The target is the putative histone H1-like protein HC2 from Oxalobacteraceae, or possibly one domain of it.

Target sequence: MPSGKPTSGIKSLPDSKAKVKKAKLVRDSFTMPADEYQVLGDVKKLFLKAGLEVKKSELLRVGVALIRDLDLANLKLAVASLPPVKAGRPKKEK

Starting nanobody, numbered sequentially along the chain: EVQLLESGGGLVQPGGSLRLSCAASGRITDGGSMAWFRQAPGKERELVSEIIRGFPIEYADSVKGRFTISRDNSKNTLYLQMNSLKPEDTAVYYCNARDLVGFRFYEYWGQGTLVTVSS

Backbone model:
Amino acid sequence: MPSGKPTSGIKSLPDSKAKVKKAKLVRDSFTMPADEYQVLGDVKKLFLKAGLEVKKSELLRVGVALIRDLDLANLKLAVASLPPVKAGRPKKEK
Amino acid sequence: EVQLLESGGGLVQPGGSLRLSCAASGRITDGGSMAWFRQAPGKERELVSEIIRGFPIEYADSVKGRFTISRDNSKNTLYLQMNSLKPEDTAVYYCNARDLVGFRFYEYWGQGTLVTVSS
Repeated sequence: MPSGKPTSGIKSLPDSKAKVKKAKLVRDSFTMPADEYQVLGDVKKLFLKAGLEVKKSELLRVGVALIRDLDLANLKLAVASLPPVKAGRPKKEK
Repeated sequence: EVQLLESGGGLVQPGGSLRLSCAASGRITDGGSMAWFRQAPGKERELVSEIIRGFPIEYADSVKGRFTISRDNSKNTLYLQMNSLKPEDTAVYYCNARDLVGFRFYEYWGQGTLVTVSS
């Protein structure tokens, strides 16, 4: 029986102080709708208003960390909630 | 606030067919999931079938090939076509919906509709 509440269990992360090893970086490229990409710029602007700077790559890494903590059911729902990519007919929201 | 209302349950002989409907009052986004669950007497509620956009439709092993789920977003309605019914399909069938709106996860349940399969 589903409980009717979202799953919110965030696991303890490993001790980050154990990073003496050189991290292997992976480079890739992705496309996304321009209005979603603009969110990165908007968030950077919000940080700047507070006198802080963040990189777009750091914001993406935050996004990855957040999805790591979701269970499969909520991950599927999150993916399904994305607007379709504009290559076909537009979807009408109710 | 979303309310789910199931209909189409009833008494049917083994081998028969029924079509369940679930009408949603209020908005479930196109990306929201809709599903049928069932609960037989003395048993735990189990997933029967689920539709979620962008993923394969899921069916419980016990109903594969006999049941077909479908969703009509224009009517805001979920259906379950049940063919080749067996006595073990006897249960209360519940409509379920889950949605993600504004970073919040929501879950809704209907009141259920009884399906009885007996000779």

All structures and binding effects described here are computed by a model rather than measured.

The first variant changes the nanobody's leucine 100 to histidine and glutamate 107 to methionine, both in CDR3. Leu100 rests against the target's Leu77, Ala78 and Ser81, while Glu107 only grazes target residues Ser3 to Lys5. Predicted affinity is lower than for the starting design, which remains the baseline. The variant cannot be placed reliably on the target. Polar histidine may suit this largely nonpolar patch poorly, though either mutation could be responsible.

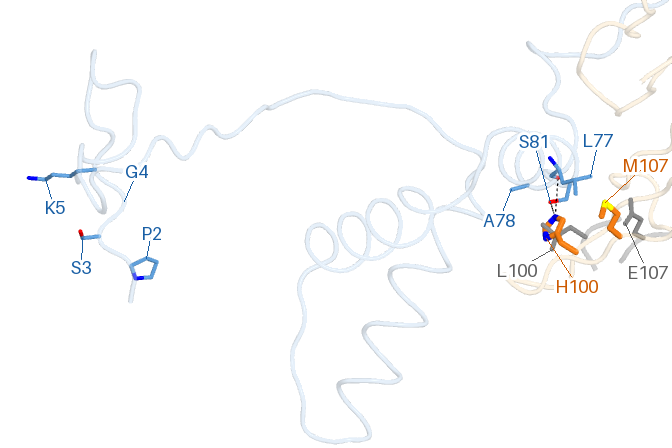
Leucine 100 to histidine and glutamate 107 to methionine, with old side chains gray, new ones orange and target residues, including Lys5 and Leu77, blue. In every panel, a dashed line is a polar contact in that particular model; the discussion ignores those that don't recur across predictions.

Next, aspartate 99 changes to isoleucine, at a CDR3 position that brushes the target's Leu77. Predicted binding remains comparable, and the baseline stands. Isoleucine makes the same marginal contact, so its hydrophobic surface probably finds little to cover.

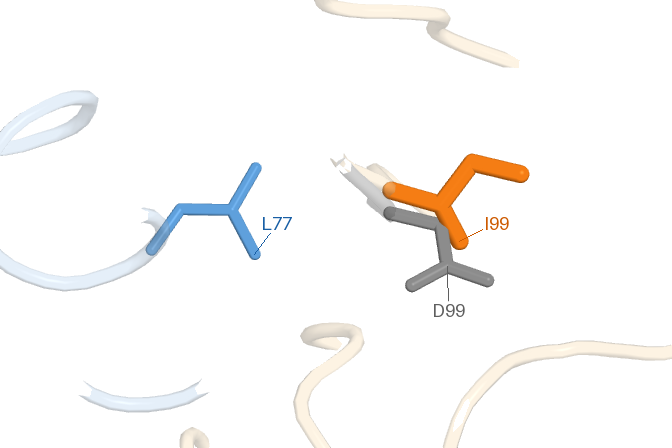
Aspartate 99 to isoleucine, beside target Leu77.

Another variant combines threonine 29 to tyrosine, arginine 98 to tryptophan and leucine 100 to tyrosine. Thr29, in CDR1, has no lasting contact. Arg98, in CDR3, hydrogen-bonds to the target's Asn74 and shares Leu77 with Leu100. The model flags an affinity loss, and the variant is dropped. Its placement is uncertain, but two large rings could plausibly crowd the target helix.

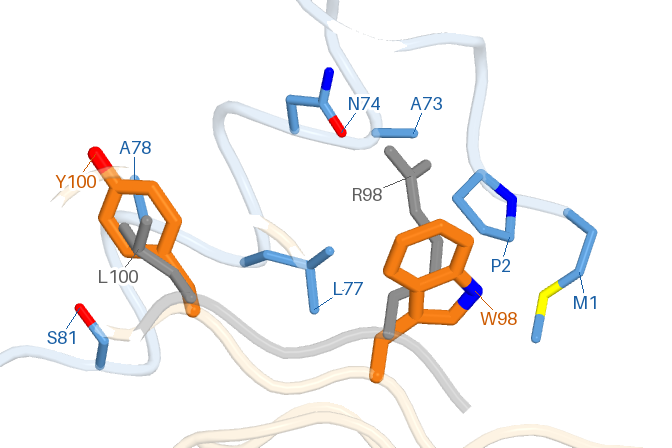
Arginine 98 to tryptophan and leucine 100 to tyrosine, with target Asn74, Leu77 and Ala78.

Serine 33 to aspartate is paired with phenylalanine 55 to glutamine. Ser33, in CDR1, skims the target's Leu77, and Phe55, in CDR2, lies against its Lys76 and Val79. The computed affinity falls below the baseline's, and no dependable binding geometry emerges. Losing an aromatic cover for valine and the lysine's hydrocarbon stem could be costly, as could placing a charge near leucine.

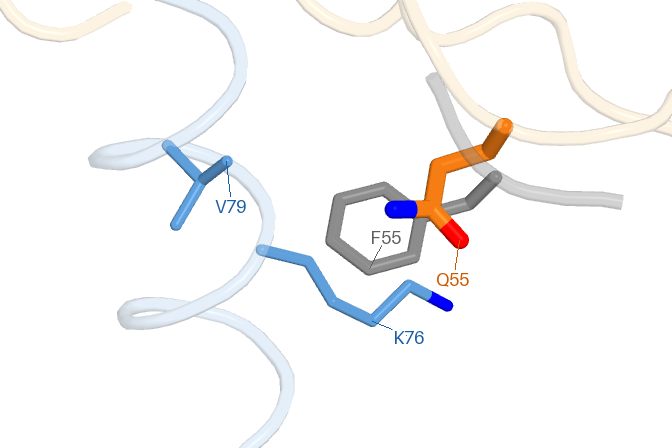
Phenylalanine 55 to glutamine, with target Lys76 and Val79.

Within CDR1, aspartate 30 changes to glutamate and glycine 31 to proline. Asp30 has no steady partner, and Gly31 lightly meets the target's Leu77, Ala80 and Ser81. Modelled binding deteriorates, so neither mutation is kept. The complex is too uncertain to interpret, although proline may restrict the loop's backbone unfavorably.

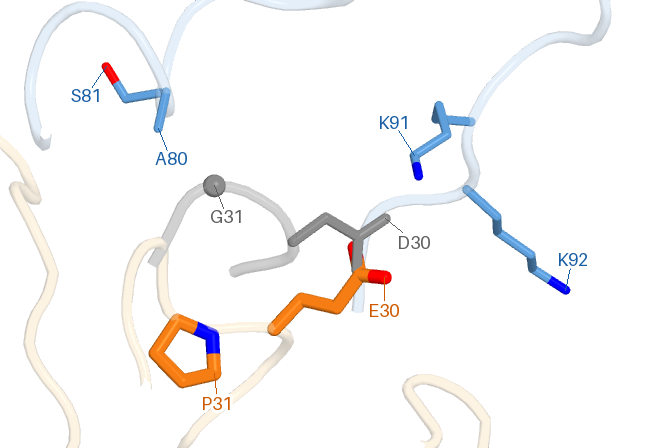
Aspartate 30 to glutamate and glycine 31 to proline, laid onto the earlier design's pose, with target Ala80 and Ser81.

The following variant carries threonine 29 to histidine, leucine 100 to isoleucine and glutamate 107 to phenylalanine. Of the original residues, only Leu100 makes substantial contact, at the target's Leu77, Ala78 and Ser81. The prediction signals a loss of affinity, leaving the baseline unchanged. Again the model finds no convincing arrangement. Isoleucine is as hydrophobic as leucine but branches nearer the backbone, so shape may matter, unless the accompanying mutations account for the loss.

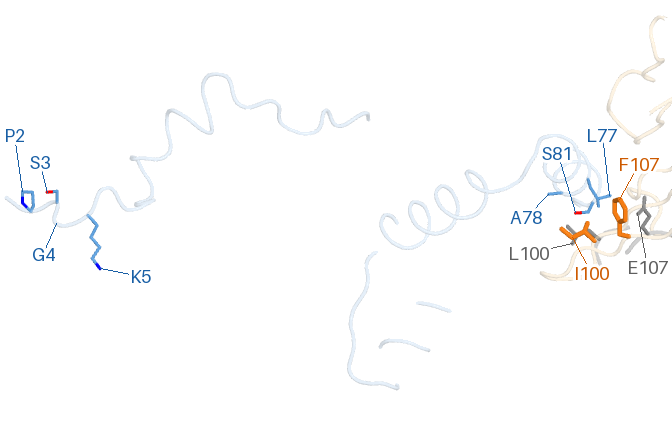
Leucine 100 to isoleucine and glutamate 107 to phenylalanine, with target Lys5, Leu77, Ala78 and Ser81.

Serine 33 to leucine comes together with isoleucine 52 to valine. Ser33 is just within reach of the target's Leu77, while Ile52, in CDR2, contacts Lys76, Leu77 and Ala80. Predicted affinity is higher, and this variant becomes the baseline. Leu33 settles against the target's Ala73, and Val52 retains only Lys76. The binder's Arg98 gains a salt bridge to Asp71 and contact with Ala73, while its Arg53 loses a hydrogen bond to the Leu82 backbone. Enlarging one side chain and trimming the other may seat the helix better, but their contributions cannot be separated.

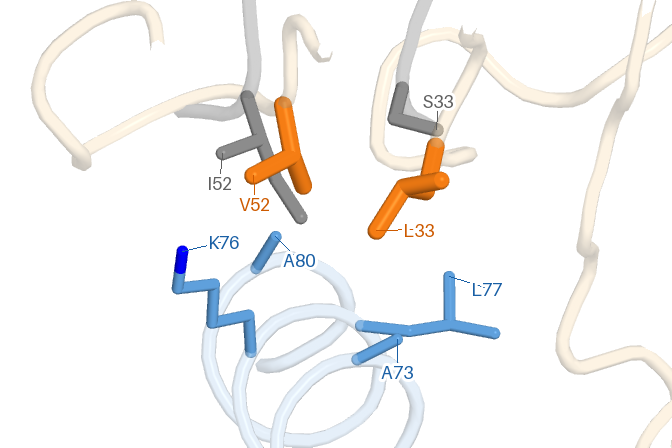
Serine 33 to leucine and isoleucine 52 to valine, with target Ala73, Lys76, Leu77 and Ala80.

On this background come valine 52 to methionine, phenylalanine 55 to glutamate and aspartate 99 to tyrosine. Val52 and Phe55 both lean on the target's Lys76, Phe55 also covers Val79, and Asp99 grazes Leu77. Predicted binding weakens, and the variant is set aside with no reliable placement. Glutamate could in principle pair with lysine, but, like glutamine earlier, it would offer Val79 little nonpolar surface.

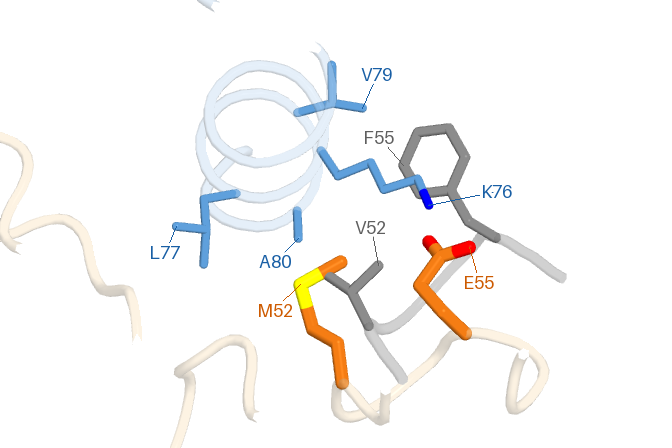
Valine 52 to methionine and phenylalanine 55 to glutamate, with target Lys76 and Val79.

Glycine 32 to alanine alters a CDR1 residue at the fringe of the target's Leu77. The model indicates little effect on affinity, and glycine stays. The contact remains faint, suggesting that the added methyl group neither clashes nor fills a useful space.

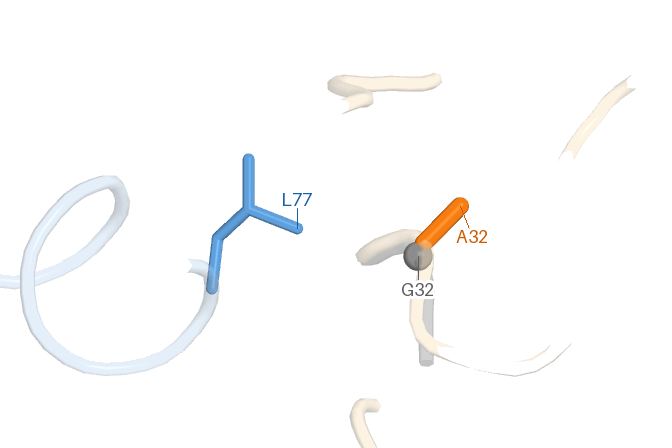
Glycine 32 to alanine, beside target Leu77.

A further variant joins aspartate 30 to glutamate, glycine 31 to tryptophan and, in CDR3, valine 101 to isoleucine. Only Gly31 reaches the target, and only lightly, at Leu77, Ala80 and Ser81. Computed affinity exceeds the baseline's, and all three mutations are carried forward. Trp31 lies against Ala80 and Ser81, whose small side chains plausibly leave room for a broad ring. Glu30 and Ile101 find no steady partners.

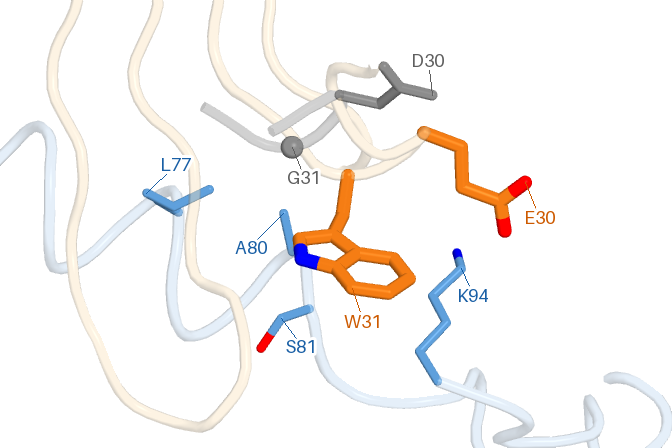
Glycine 31 to tryptophan and aspartate 30 to glutamate, with target Ala80, Ser81 and Lys94.

Tryptophan 31 to glycine, on its own, removes the ring that covers the target's Ala80 and Ser81. Modelled binding deteriorates, so tryptophan is retained. Glycine merely brushes Leu77 and Ala80. This isolates a contribution from Trp31, most likely the surface it buries.

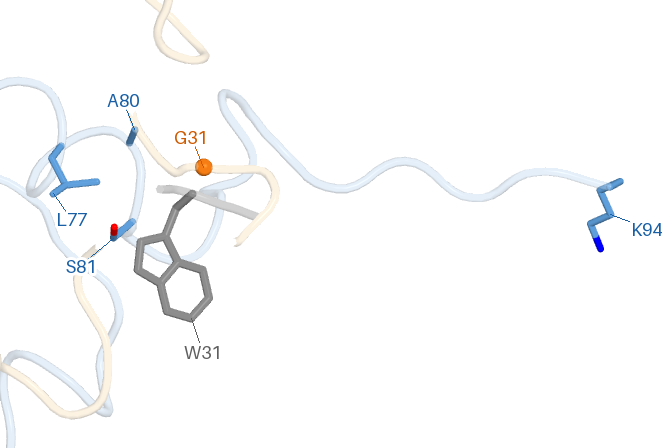
Tryptophan 31 to glycine, with target Leu77, Ala80 and Ser81.

Phenylalanine 103 to glycine changes a CDR3 residue with no persistent target contact. The model flags an affinity gain, and the variant is the new baseline. Gly103 has no steady partner either, so contacts do not explain the result. An indirect effect on loop conformation is possible.

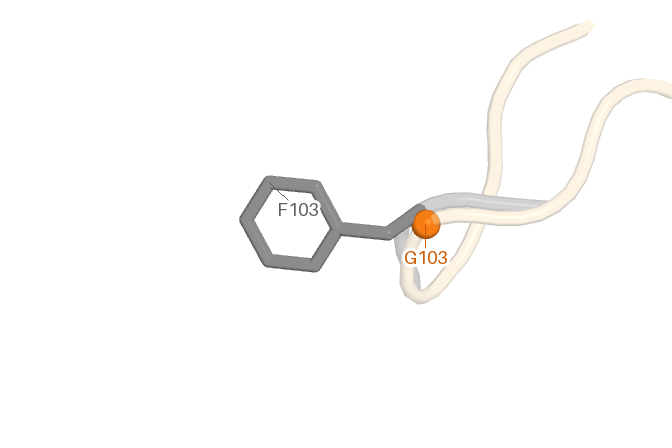
Phenylalanine 103 to glycine, with the old binder laid onto the new pose and no target residue near enough to draw.

Leucine 100 to glycine is combined with tyrosine 108 to glutamate, also in CDR3. Leu100 now sits against the target's Leu77 and Ala78, while Tyr108 has no stable contact. Predicted affinity is far lower, and the baseline holds. Gly100 only skims Leu77 and Ser81, Glu108 stays unengaged, and the binder shifts, bringing its Phe105 against Ala78. Lost hydrophobic contact is the likely cause, though position 108 may contribute indirectly.

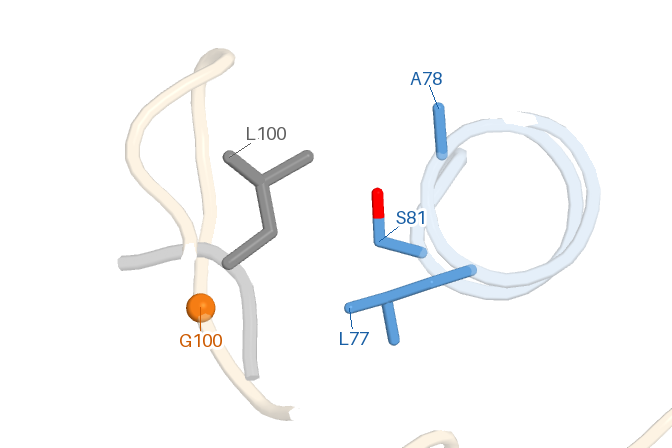
Leucine 100 to glycine, with target Leu77, Ala78 and Ser81.

The next variant has tryptophan 31 to glycine, leucine 33 to alanine and arginine 104 to serine. Trp31 covers the target's Ala80 and Ser81, Leu33 meets Ala73, and Arg104, in CDR3, has no regular partner. Predicted binding deteriorates sharply, and none of the mutations is kept. Gly31 and Ala33 make only glancing contacts, and Ser104 makes no steady one. The binder's Arg53 regains its bond to the Leu82 backbone, but salt bridges disappear from its Glu50 and Glu58 to the target's Lys76, and from its Arg98 to Asp71. The larger CDR1 side chains may help hold these charged pairs in register.

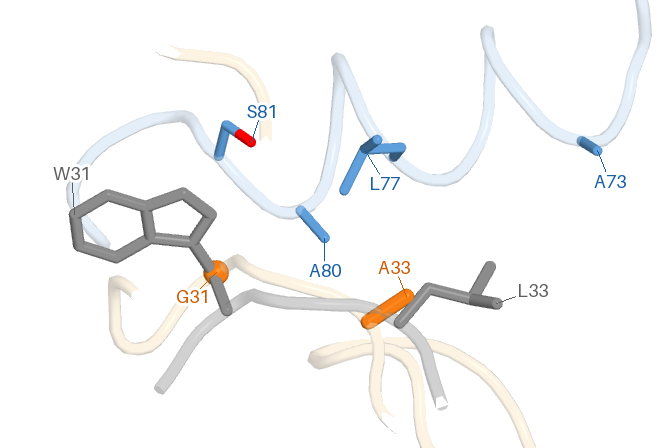
Tryptophan 31 to glycine and leucine 33 to alanine, with target Ala73, Leu77, Ala80 and Ser81.

Arginine 98 to leucine replaces a residue that pairs with the target's Asp71, hydrogen-bonds to Asn74 and rests on Ala73. The prediction points to an affinity loss, so arginine stays. Leucine preserves only the Ala73 contact, which suggests that the charged, hydrogen-bonding tip supplies what hydrocarbon alone cannot.

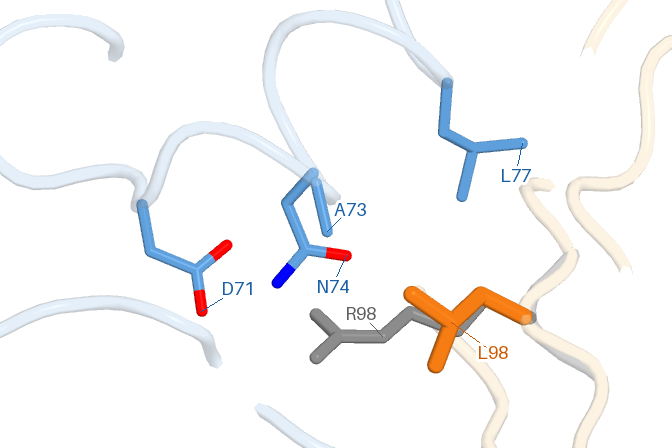
Arginine 98 to leucine, with target Asp71, Ala73 and Asn74.

Tryptophan 31 to glycine also appears with valine 52 to leucine and isoleucine 101 to valine. Trp31 contacts the target's Ala80 and Ser81, Val52 contacts Lys76, and Ile101 has no steady partner. Computed affinity is below that of the baseline, which is retained. Leu52 reaches Leu77 and Ala80 as well as Lys76, but Gly31 only grazes Leu77, and the binder's Arg53 loses its hydrogen bond to the Ala80 backbone. Removing tryptophan could alone explain the decline, so leucine's own effect is unresolved.

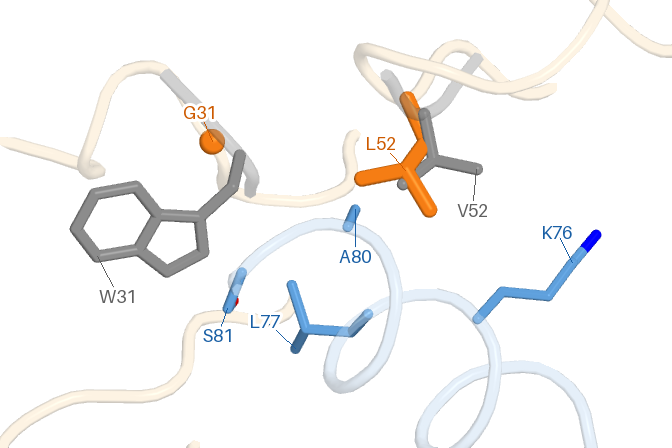
Tryptophan 31 to glycine and valine 52 to leucine, with target Lys76, Leu77, Ala80 and Ser81.

Arginine 53 to lysine, in CDR2, accompanies arginine 98 to histidine and leucine 100 to isoleucine. Arg53 bonds to the target's Ala80 backbone, Arg98 engages Asp71, Ala73 and Asn74, and Leu100 covers Leu77 and Ala78. Modelled binding deteriorates greatly, and the variant is discarded. The binder shifts, with Lys53 faintly touching Ala80, His98 skimming Asn74 and Leu77, and Ile100 keeping only Leu77. These seemingly conservative replacements probably lack the necessary reach or shape, though their individual costs are unknown.

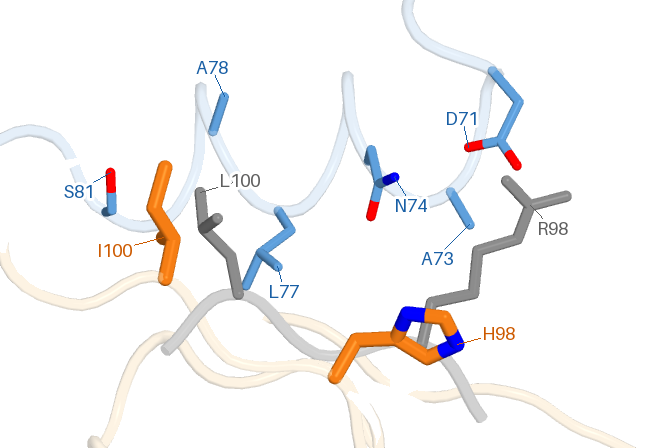
Arginine 98 to histidine and leucine 100 to isoleucine, with target Asp71, Asn74, Leu77 and Ala78.

The best design overall is the last baseline, carrying Glu30, Trp31, Leu33, Val52, Ile101 and Gly103. Its predicted binding is far better than the starting design's, and its interface is modelled with moderate confidence.

Final sequence: EVQLLESGGGLVQPGGSLRLSCAASGRITEWGLMAWFRQAPGKERELVSEIVRGFPIEYADSVKGRFTISRDNSKNTLYLQMNSLKPEDTAVYYCNARDLIGGRFYEYWGQGTLVTVSS

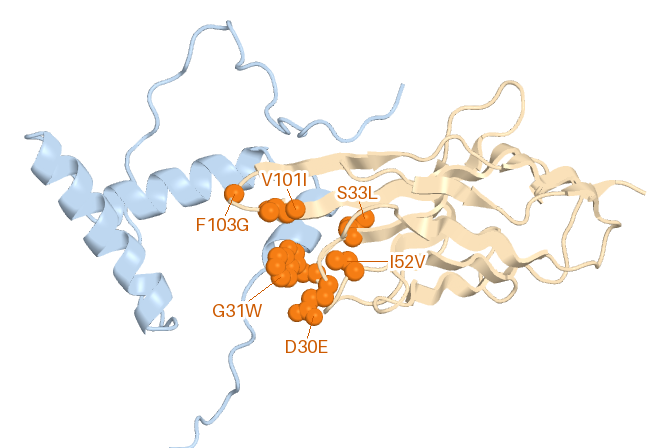
The final complex, with the target pale blue, the binder pale orange and side chains that differ from the start as orange spheres.

The predictions favor a binder that covers the target's helix from Ala73 to Ser81 with nonpolar side chains and meets the nearby charges with complementary ones. Binder position 31 suits a broad ring over Ala80 and Ser81. Leu100 and Phe105 cover Leu77, with Phe105 also reaching Leu70 and Asn74, while Phe55 lies over Lys76 and Val79. Leucine at 33 and valine at 52 are favored as a pair.

Among polar contacts, arginine at binder position 98 has the most direct support, engaging the target's Asp71 and Asn74. Arg53 bonds to the Ala80 backbone, and Glu50 and Glu58 pair with Lys76. Glycine is preferred to phenylalanine at 103 for reasons the contacts leave open, and single mutations at 32 and 99 make little difference. The predictions argue against stripping the ring from 31 or the charge from 98. They also caution against polar residues at 55 and the replacements tried for Leu100, although that evidence comes only from combined mutations.